# A minibinder for D-ribose pyranase, side chain by side chain

Our target is D-ribose pyranase from Pseudomonas putida: MKKTALLNIALSRTIAGLGHGDILVIGDAGLPVPPGVELIDLALTPGIPDFASVLRAVLSEMQVERHVLAEEMQKVVPPGLVEIERLRGKLGKREWLSHEQFKVLSRSARAVVRTGECQPYSNIALIAGVTF

Our starting design is a minibinder of 83 residues: MSLAEKFMEFVEKEIFKKDKKIEENWFKVWKNYPKEIFIDLFIEFVVNNYGQEKFKELDTPEKKKELLKLFIKYFKELEKEKQ

A model of the two together, with the target as the first chain:
Amino acid sequence: MKKTALLNIALSRTIAGLGHGDILVIGDAGLPVPPGVELIDLALTPGIPDFASVLRAVLSEMQVERHVLAEEMQKVVPPGLVEIERLRGKLGKREWLSHEQFKVLSRSARAVVRTGECQPYSNIALIAGVTF
Amino acid sequence: MSLAEKFMEFVEKEIFKKDKKIEENWFKVWKNYPKEIFIDLFIEFVVNNYGQEKFKELDTPEKKKELLKLFIKYFKELEKEKQ
């Protein structure tokens, strides 16, 4: 059994294959997945798995140099925003985009990880860094 | 007026008075999470959404402590109004 919090095969394989600057998106259950972008669908039922749990598991394995959030999240303030702040030291530089611009960015993602999260705007783009 | 007092005046007059849903959403954060997380997120929210670059200077422990005291006072009064 793997020692880290990340057990999912597809997600583990995807993270191991990330190069510097590659983008991994973690999104709520309603985030559109652009054509041609790999979907890692973790959604089981509304709320499961939640955004925060998936984010913690990804950050147990992924080196991140910067992240992107939608500006709308700051007005809605979903629980995921608080967890993002608890993990701030692992996320590198922060950039804000409108939700529409965030969806455009997701077209360039290596993969989109879909959670069961139902709180709106609970999405993050993680940009892979290097450990050296 | 200190920078923290100017910040709080701006927030009360230009944000919370004008949009009570924003006040409600941030009050939930205040009640349910560590105050350090609230302070950092809220300063960033105001700077980012209201074009208030001068408030980036609140990012020192001393100024955050002053601002925390102002928020304690504000939200205690808000709770009284809701009873």

The site is a largely helical stretch of the target, running from Gln74 and Lys75, across hydrophobic Val76, Val77, Leu81 and Val82, to Glu85 and Arg86. Beside it, a target strand presents Arg94 and Trp96. The binder meets this surface with its second and third helices and the loop between them.

Every structure and binding effect we discuss is computed, and none is measured. Each step makes one or two substitutions in the current lead, the best design so far.

## The two contact helices

We begin on the binder's third helix, with asparagine in place of Asp40, whose negative charge lies close to that of the target's Glu85. Predicted binding is far weaker. The variant has no reliable placement on the target, and the contacts do not explain why, since removing a repulsion would ordinarily help.

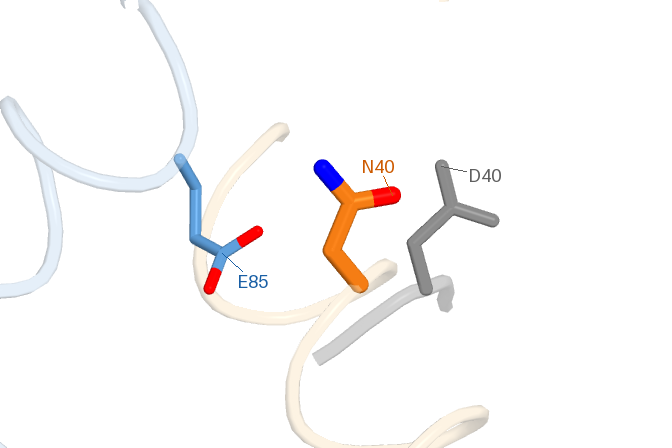
Asparagine in place of Asp40 near target Glu85, with the old side chain gray, the new one orange and the target's residues blue. Here and below, any dashes link polar atoms that lie close in one sampled model; some don't hold up in repeat predictions, and the text doesn't count them.

On the second helix, we try leucine in place of Trp26. The tryptophan donates a hydrogen bond to the backbone of target Gln74 and rests against target Val77. The modelled interface deteriorates sharply, leaving no trustworthy arrangement to inspect. Leucine is smaller and its side chain has no donor, so either loss could matter.

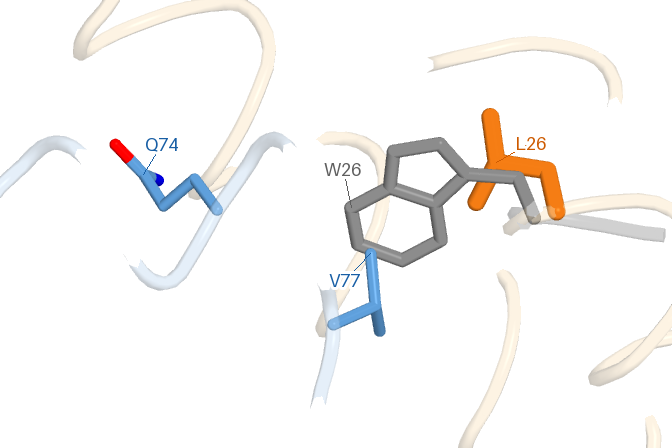
Leucine in place of Trp26, overlaid on the earlier pose beside target Gln74 and Val77.

Next comes histidine in place of Asn48, a third-helix residue that hydrogen bonds to target Gln74 and lies against target Trp96. This is predicted to weaken binding greatly, and the binder's position becomes uncertain. Histidine can form hydrogen bonds too, but its ring may not fit where the compact amide does.

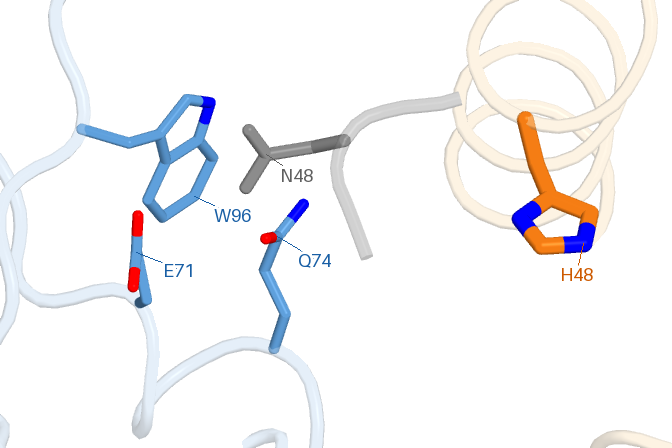
Histidine in place of Asn48, superimposed on the earlier pose with target Glu71, Gln74 and Trp96.

Now we pair phenylalanine in place of Trp26 with glutamine in place of Ile37. The tryptophan meets target Gln74 and Val77, while the isoleucine, on the third helix, touches target Val82 and Arg86. The pair is predicted to bind far worse, and no convincing complex emerges. Phenylalanine lacks the indole's donor and glutamine makes a hydrophobic contact polar, but we cannot separate their effects.

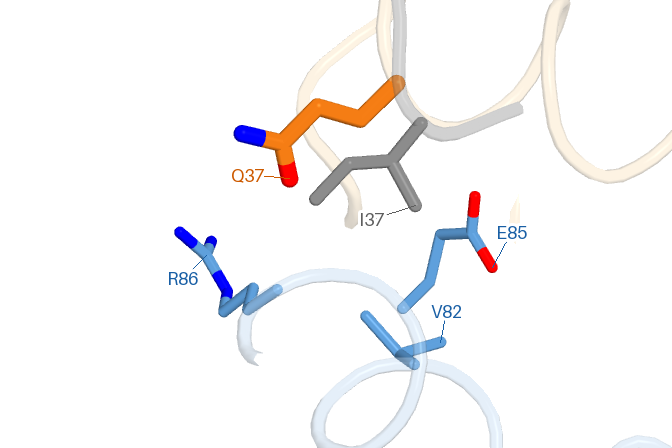
Glutamine in place of Ile37, overlaid on the earlier pose near target Val82, Glu85 and Arg86.

Suppose we put tyrosine in place of Ile37, over target Val82 and Arg86, and aspartate in place of Asn48, against target Gln74 and Trp96. Predicted affinity decreases steeply, with no dependable binding geometry. Aspartate keeps asparagine's shape but trades its donor for a negative charge, which may suit this spot poorly. The tyrosine's part cannot be judged from this step alone.

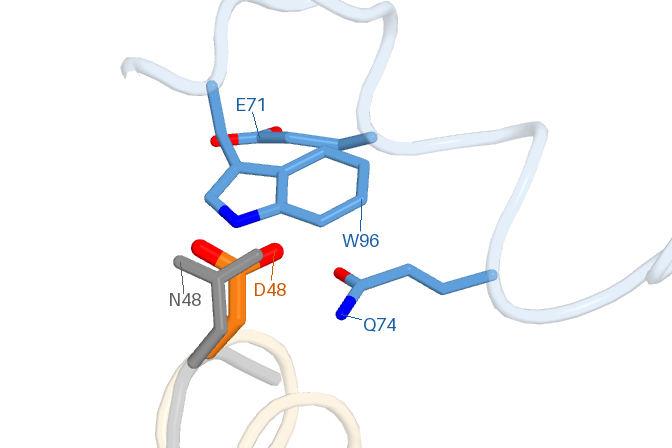
Aspartate in place of Asn48, set on the earlier pose with target Glu71, Gln74 and Trp96.

## The third helix and the target's strand

This step brings lysine in place of Leu41 and alanine in place of Glu44. The leucine nestles among target Leu81, Val82 and Glu85. The glutamate, though near that same Glu85, forms a salt bridge with target Arg94 and both touches and hydrogen bonds to target Trp96. Predicted binding is much weaker, and the docking is unresolved. Putting charge into a hydrophobic patch and deleting a salt bridge are both plausible causes.

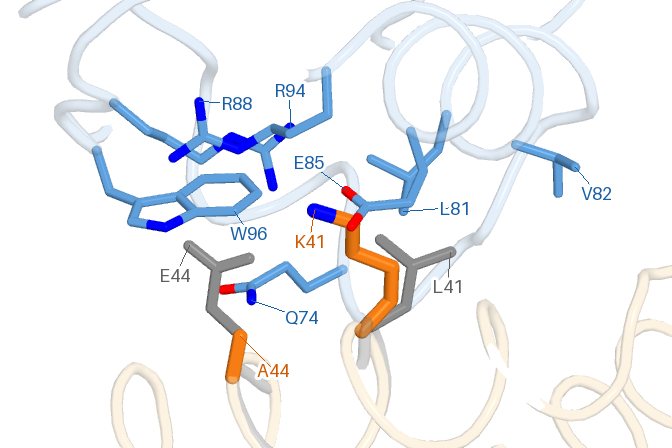
Lysine in place of Leu41 and alanine in place of Glu44, overlaid on the earlier pose near target Leu81, Val82, Arg94 and Trp96.

Then we take aspartate in place of Tyr33, the loop residue leaning on target Val82, with aspartate in place of Glu44, the partner of target Arg94 and Trp96. The modelled interface deteriorates severely, and we cannot read new contacts from it. Aspartate may simply be too short at either position.

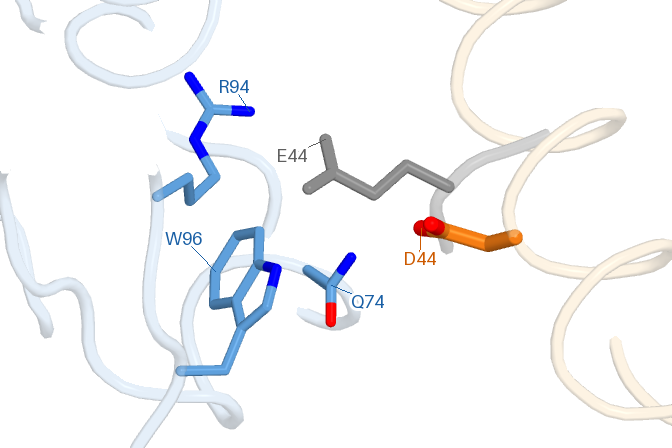
Aspartate in place of Glu44, superimposed on the earlier pose with target Gln74, Arg94 and Trp96.

What about valine in place of Glu44 and tryptophan in place of Asn48? Both original residues touch target Trp96, and they bond to target Arg94 and Gln74 respectively. The variant is predicted to bind much worse and finds no clear seat. Hydrophobic bulk seems a poor exchange for these polar contacts, and the starting design remains the current lead.

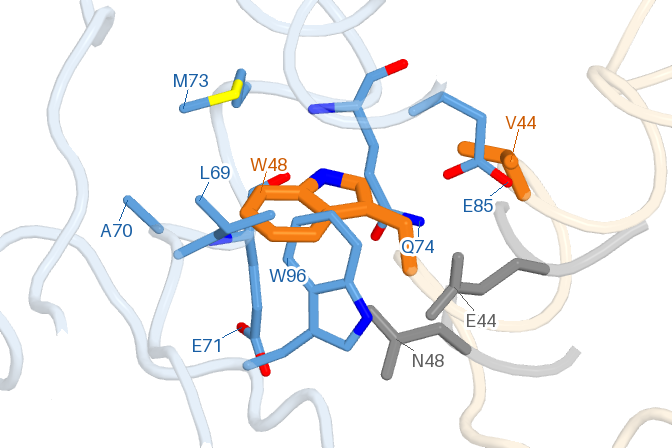
Valine in place of Glu44 and tryptophan in place of Asn48, set on the earlier pose near target Glu71, Gln74, Glu85 and Trp96.

We move to serine in place of Asn49 and glutamate in place of Lys69. The asparagine, on the third helix, hydrogen bonds to target Gln74, while the lysine, on the fifth, has no lasting contact with the target. Predicted affinity increases, and both substitutions enter the current lead. Serine keeps the hydrogen bond with a smaller side chain, and the binder's Glu69 gains no steady partner. An easier fit or a shift in overall charge could be responsible, but the contacts do not tell us.

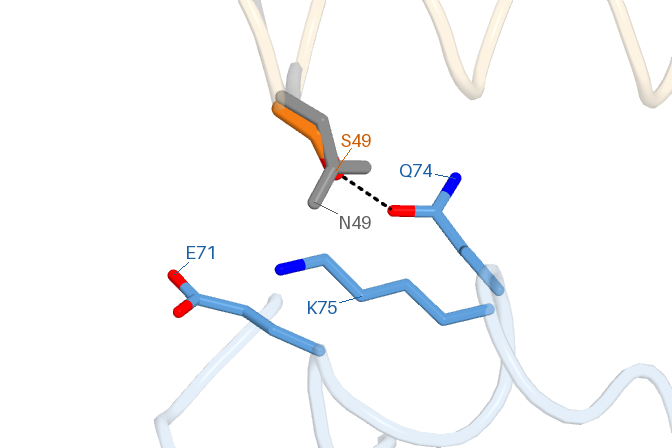
Serine in place of Asn49, with target Glu71, Gln74 and Lys75.

On this background we test tyrosine in place of Ile37 alone, where the isoleucine touches target Val82 and Arg86. Predicted binding is essentially unchanged, so we keep isoleucine. Tyrosine rests on the same target residues, suggesting there is room for a ring. That also points to Asp48 as the likelier problem in the earlier pairing, although the background differs.

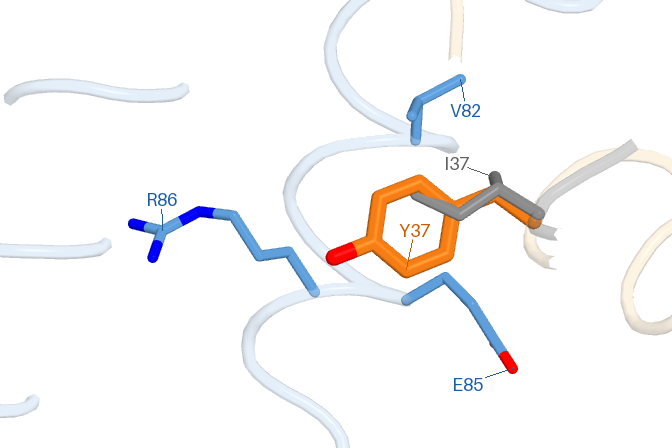
Tyrosine in place of Ile37, with target Val82, Glu85 and Arg86.

Our next pair is aspartate in place of Glu44, which engages target Arg94 and Trp96, and alanine in place of Phe45, which lies against target Gln74 and Lys75. Together they are predicted to weaken binding drastically, and the complex is poorly defined. Both side chains get shorter, so the third helix may lose its reach.

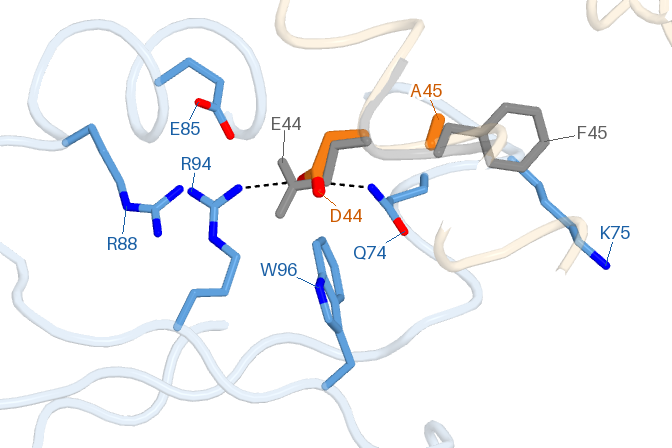
Aspartate in place of Glu44 and alanine in place of Phe45, near target Gln74, Lys75, Arg94 and Trp96.

Consider histidine in place of Glu44 with aspartate in place of Asn48, changing the residues that hold target Arg94, Trp96 and Gln74. Predicted affinity decreases by a wide margin, with no credible bound arrangement. The negative charge has effectively moved a turn along the helix, where it probably cannot replace the original salt bridge.

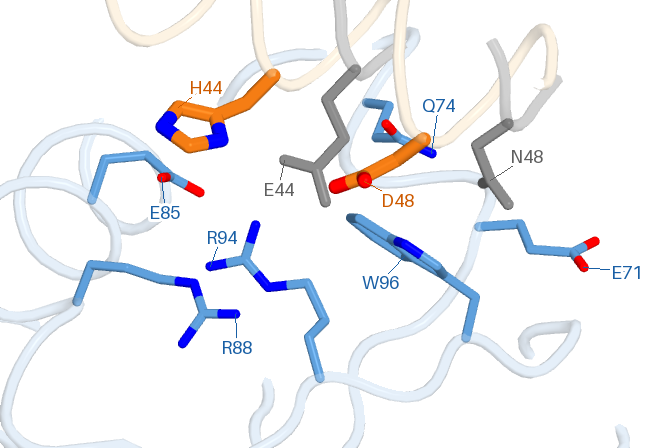
Histidine in place of Glu44 and aspartate in place of Asn48, near target Glu71, Gln74, Arg94 and Trp96.

## The loop and its flanking helices

Back in the loop, we put glutamate in place of Tyr33, whose ring sits against target Val82. This is predicted to strengthen binding, and Glu33 joins the current lead. It still touches the valine and adds a salt bridge to target Arg86. The likely reason is that its methylene groups preserve the packing while its charged tip reaches the arginine. Aspartate here was only tried alongside a change at position 44, so we cannot compare the acids directly.

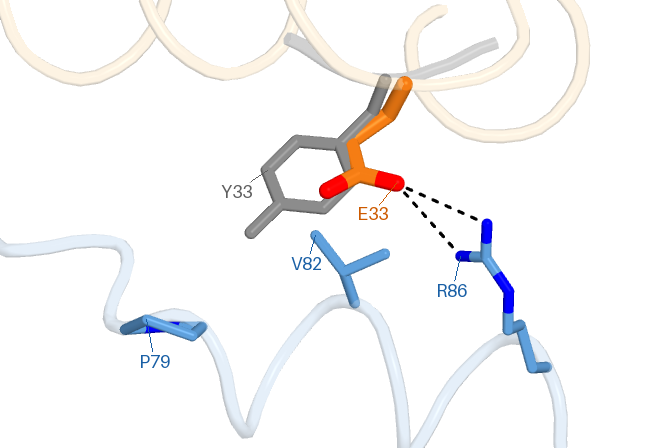
Glutamate in place of Tyr33, with target Pro79, Val82 and Arg86.

Now take methionine in place of Glu44 and valine in place of Asn48, the residues that flank target Trp96 and bond to target Arg94 and Gln74. Predicted binding is far weaker, and the binder cannot be placed with confidence. Neither new side chain can reproduce the polar bonds, again suggesting that hydrophobic contact is not enough here.

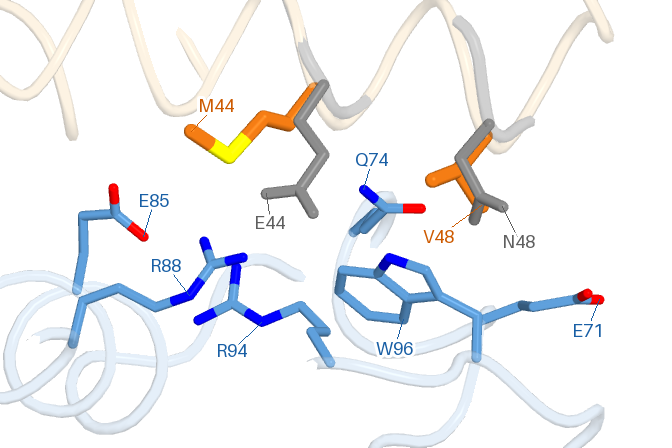
Methionine in place of Glu44 and valine in place of Asn48, overlaid on the earlier pose near target Gln74, Arg94 and Trp96.

We then combine arginine in place of Asp40 with aspartate in place of Glu44. Both original acids lie near target Glu85, and the glutamate reaches target Arg94 and Trp96. The modelled interface deteriorates greatly, leaving the geometry in doubt. Arginine might in principle pair with the target's acid, but every variant carrying Asp44 has fared badly, which makes the shortening a suspect.

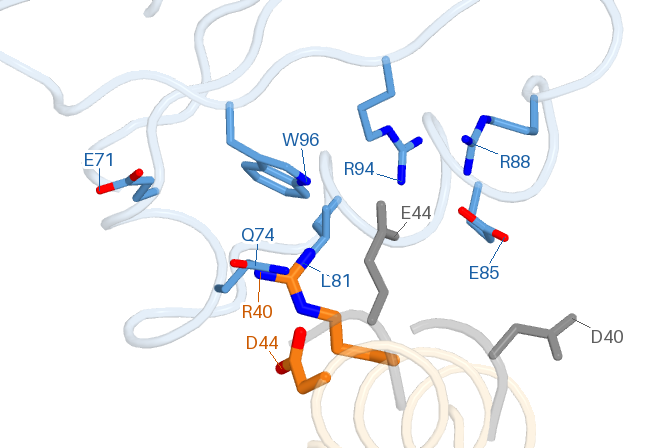
Arginine in place of Asp40 and aspartate in place of Glu44, set on the earlier pose near target Glu85, Arg88, Arg94 and Trp96.

Next we have leucine in place of Asn25 and glutamine in place of Pro34. The asparagine, on the second helix, hydrogen bonds to the backbone of target Lys75 and touches target Val76 and Val77. The proline, in the loop, only grazes target Arg86. This design is predicted to bind far worse.

Leu25 lies against target Lys75, Val76 and Val77 without the hydrogen bond, and Gln34 makes no consistent contact. Elsewhere, the binder's Trp26 loses its bond to the backbone of target Gln74, and its Ile22 and Phe45 come away from target Lys75. Asn25 may hold this region in register, though removing proline could also reshape the loop.

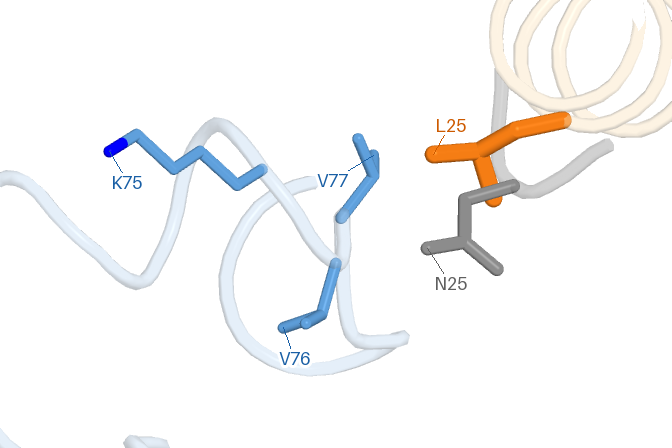
Leucine in place of Asn25, with target Lys75, Val76 and Val77.

On the third helix we try histidine in place of Ile37 and valine in place of Leu41. In the current lead both residues touch target Val82 and Glu85, and the leucine also reaches target Leu81. Predicted affinity decreases sharply, and no well-defined complex results. Valine may fall short of the hydrophobic patch, and histidine may be too polar for its edge.

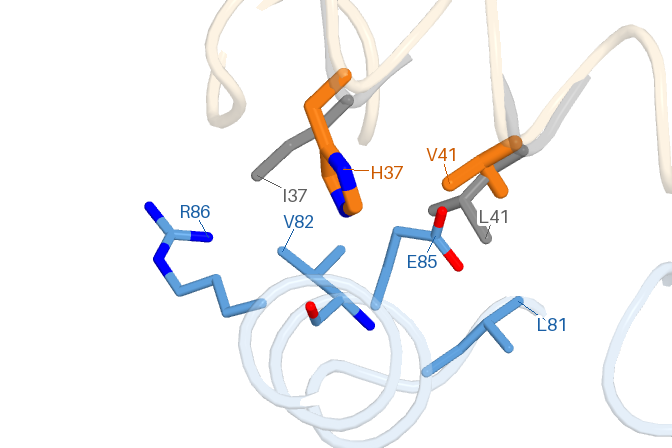
Histidine in place of Ile37 and valine in place of Leu41, superimposed on the earlier pose with target Leu81, Val82, Glu85 and Arg86.

We turn to asparagine in place of Asp40, together with glutamate in place of Lys54. The aspartate sits near the like charge of target Glu85, and the lysine, on the fourth helix, has no regular target partner. The modelled interface improves, and we keep both. Asn40 just brushes the target's glutamate, while Glu54 makes no persistent contact. Relief of repulsion is a tempting explanation, yet the same asparagine alone made predicted binding far weaker in the starting design. Glu54 or the substitutions adopted in between may account for the difference, which the contacts leave unexplained.

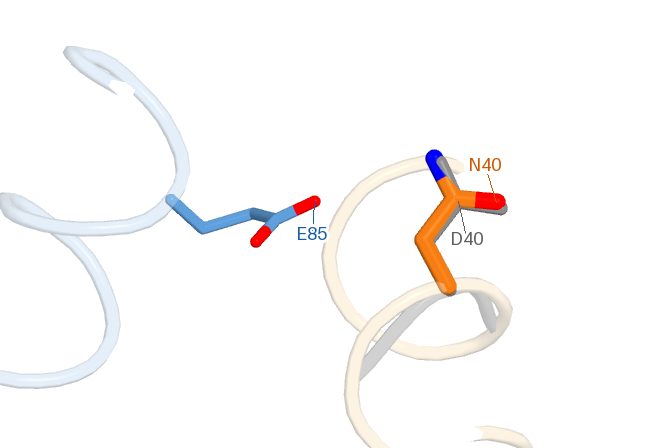
Asparagine in place of Asp40, beside target Glu85.

## The interface as a whole

That step gives the best design overall, predicted to bind far better than the start. It carries Glu33, Asn40, Ser49, Glu54 and Glu69.

Here is its sequence: MSLAEKFMEFVEKEIFKKDKKIEENWFKVWKNEPKEIFINLFIEFVVNSYGQEEFKELDTPEKKKELLELFIKYFKELEKEKQ

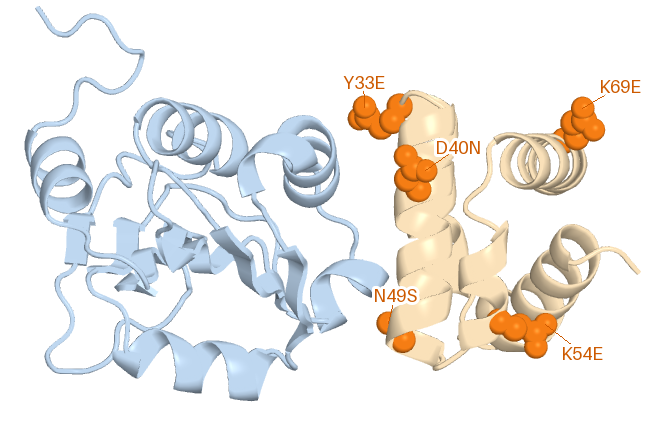
The whole final complex, with the target pale blue, the binder pale orange and the side chains that differ from the start as orange spheres.

So what does this target want? On the binder's second helix, the predictions favor side chains that both pack and hydrogen bond to the target's backbone, namely Asn25 and Trp26, with Ile22 and Val29 adding hydrophobic contact. In the loop, they favor Glu33, an acid that spans target Val82 and Arg86.

On the third helix, they favor Leu41 against the hydrophobic patch, isoleucine or tyrosine at 37, and Phe45 against target Gln74 and Lys75. They also favor a long acid at 44 for target Arg94 and Trp96, and compact hydrogen bonders, Asn48 and Ser49, for target Gln74. Positions 41, 44 and 45 were only changed in pairs, so their individual importance is inferred. Likewise, Asn40, Ser49, Glu54 and Glu69 are favored only in the combinations tried.

The predictions argue against stripping the donors from 25, 26 or 48, shortening or neutralizing Glu44, putting a ring at 48, and trading the packing side chains at 41 and 45 for smaller or charged ones.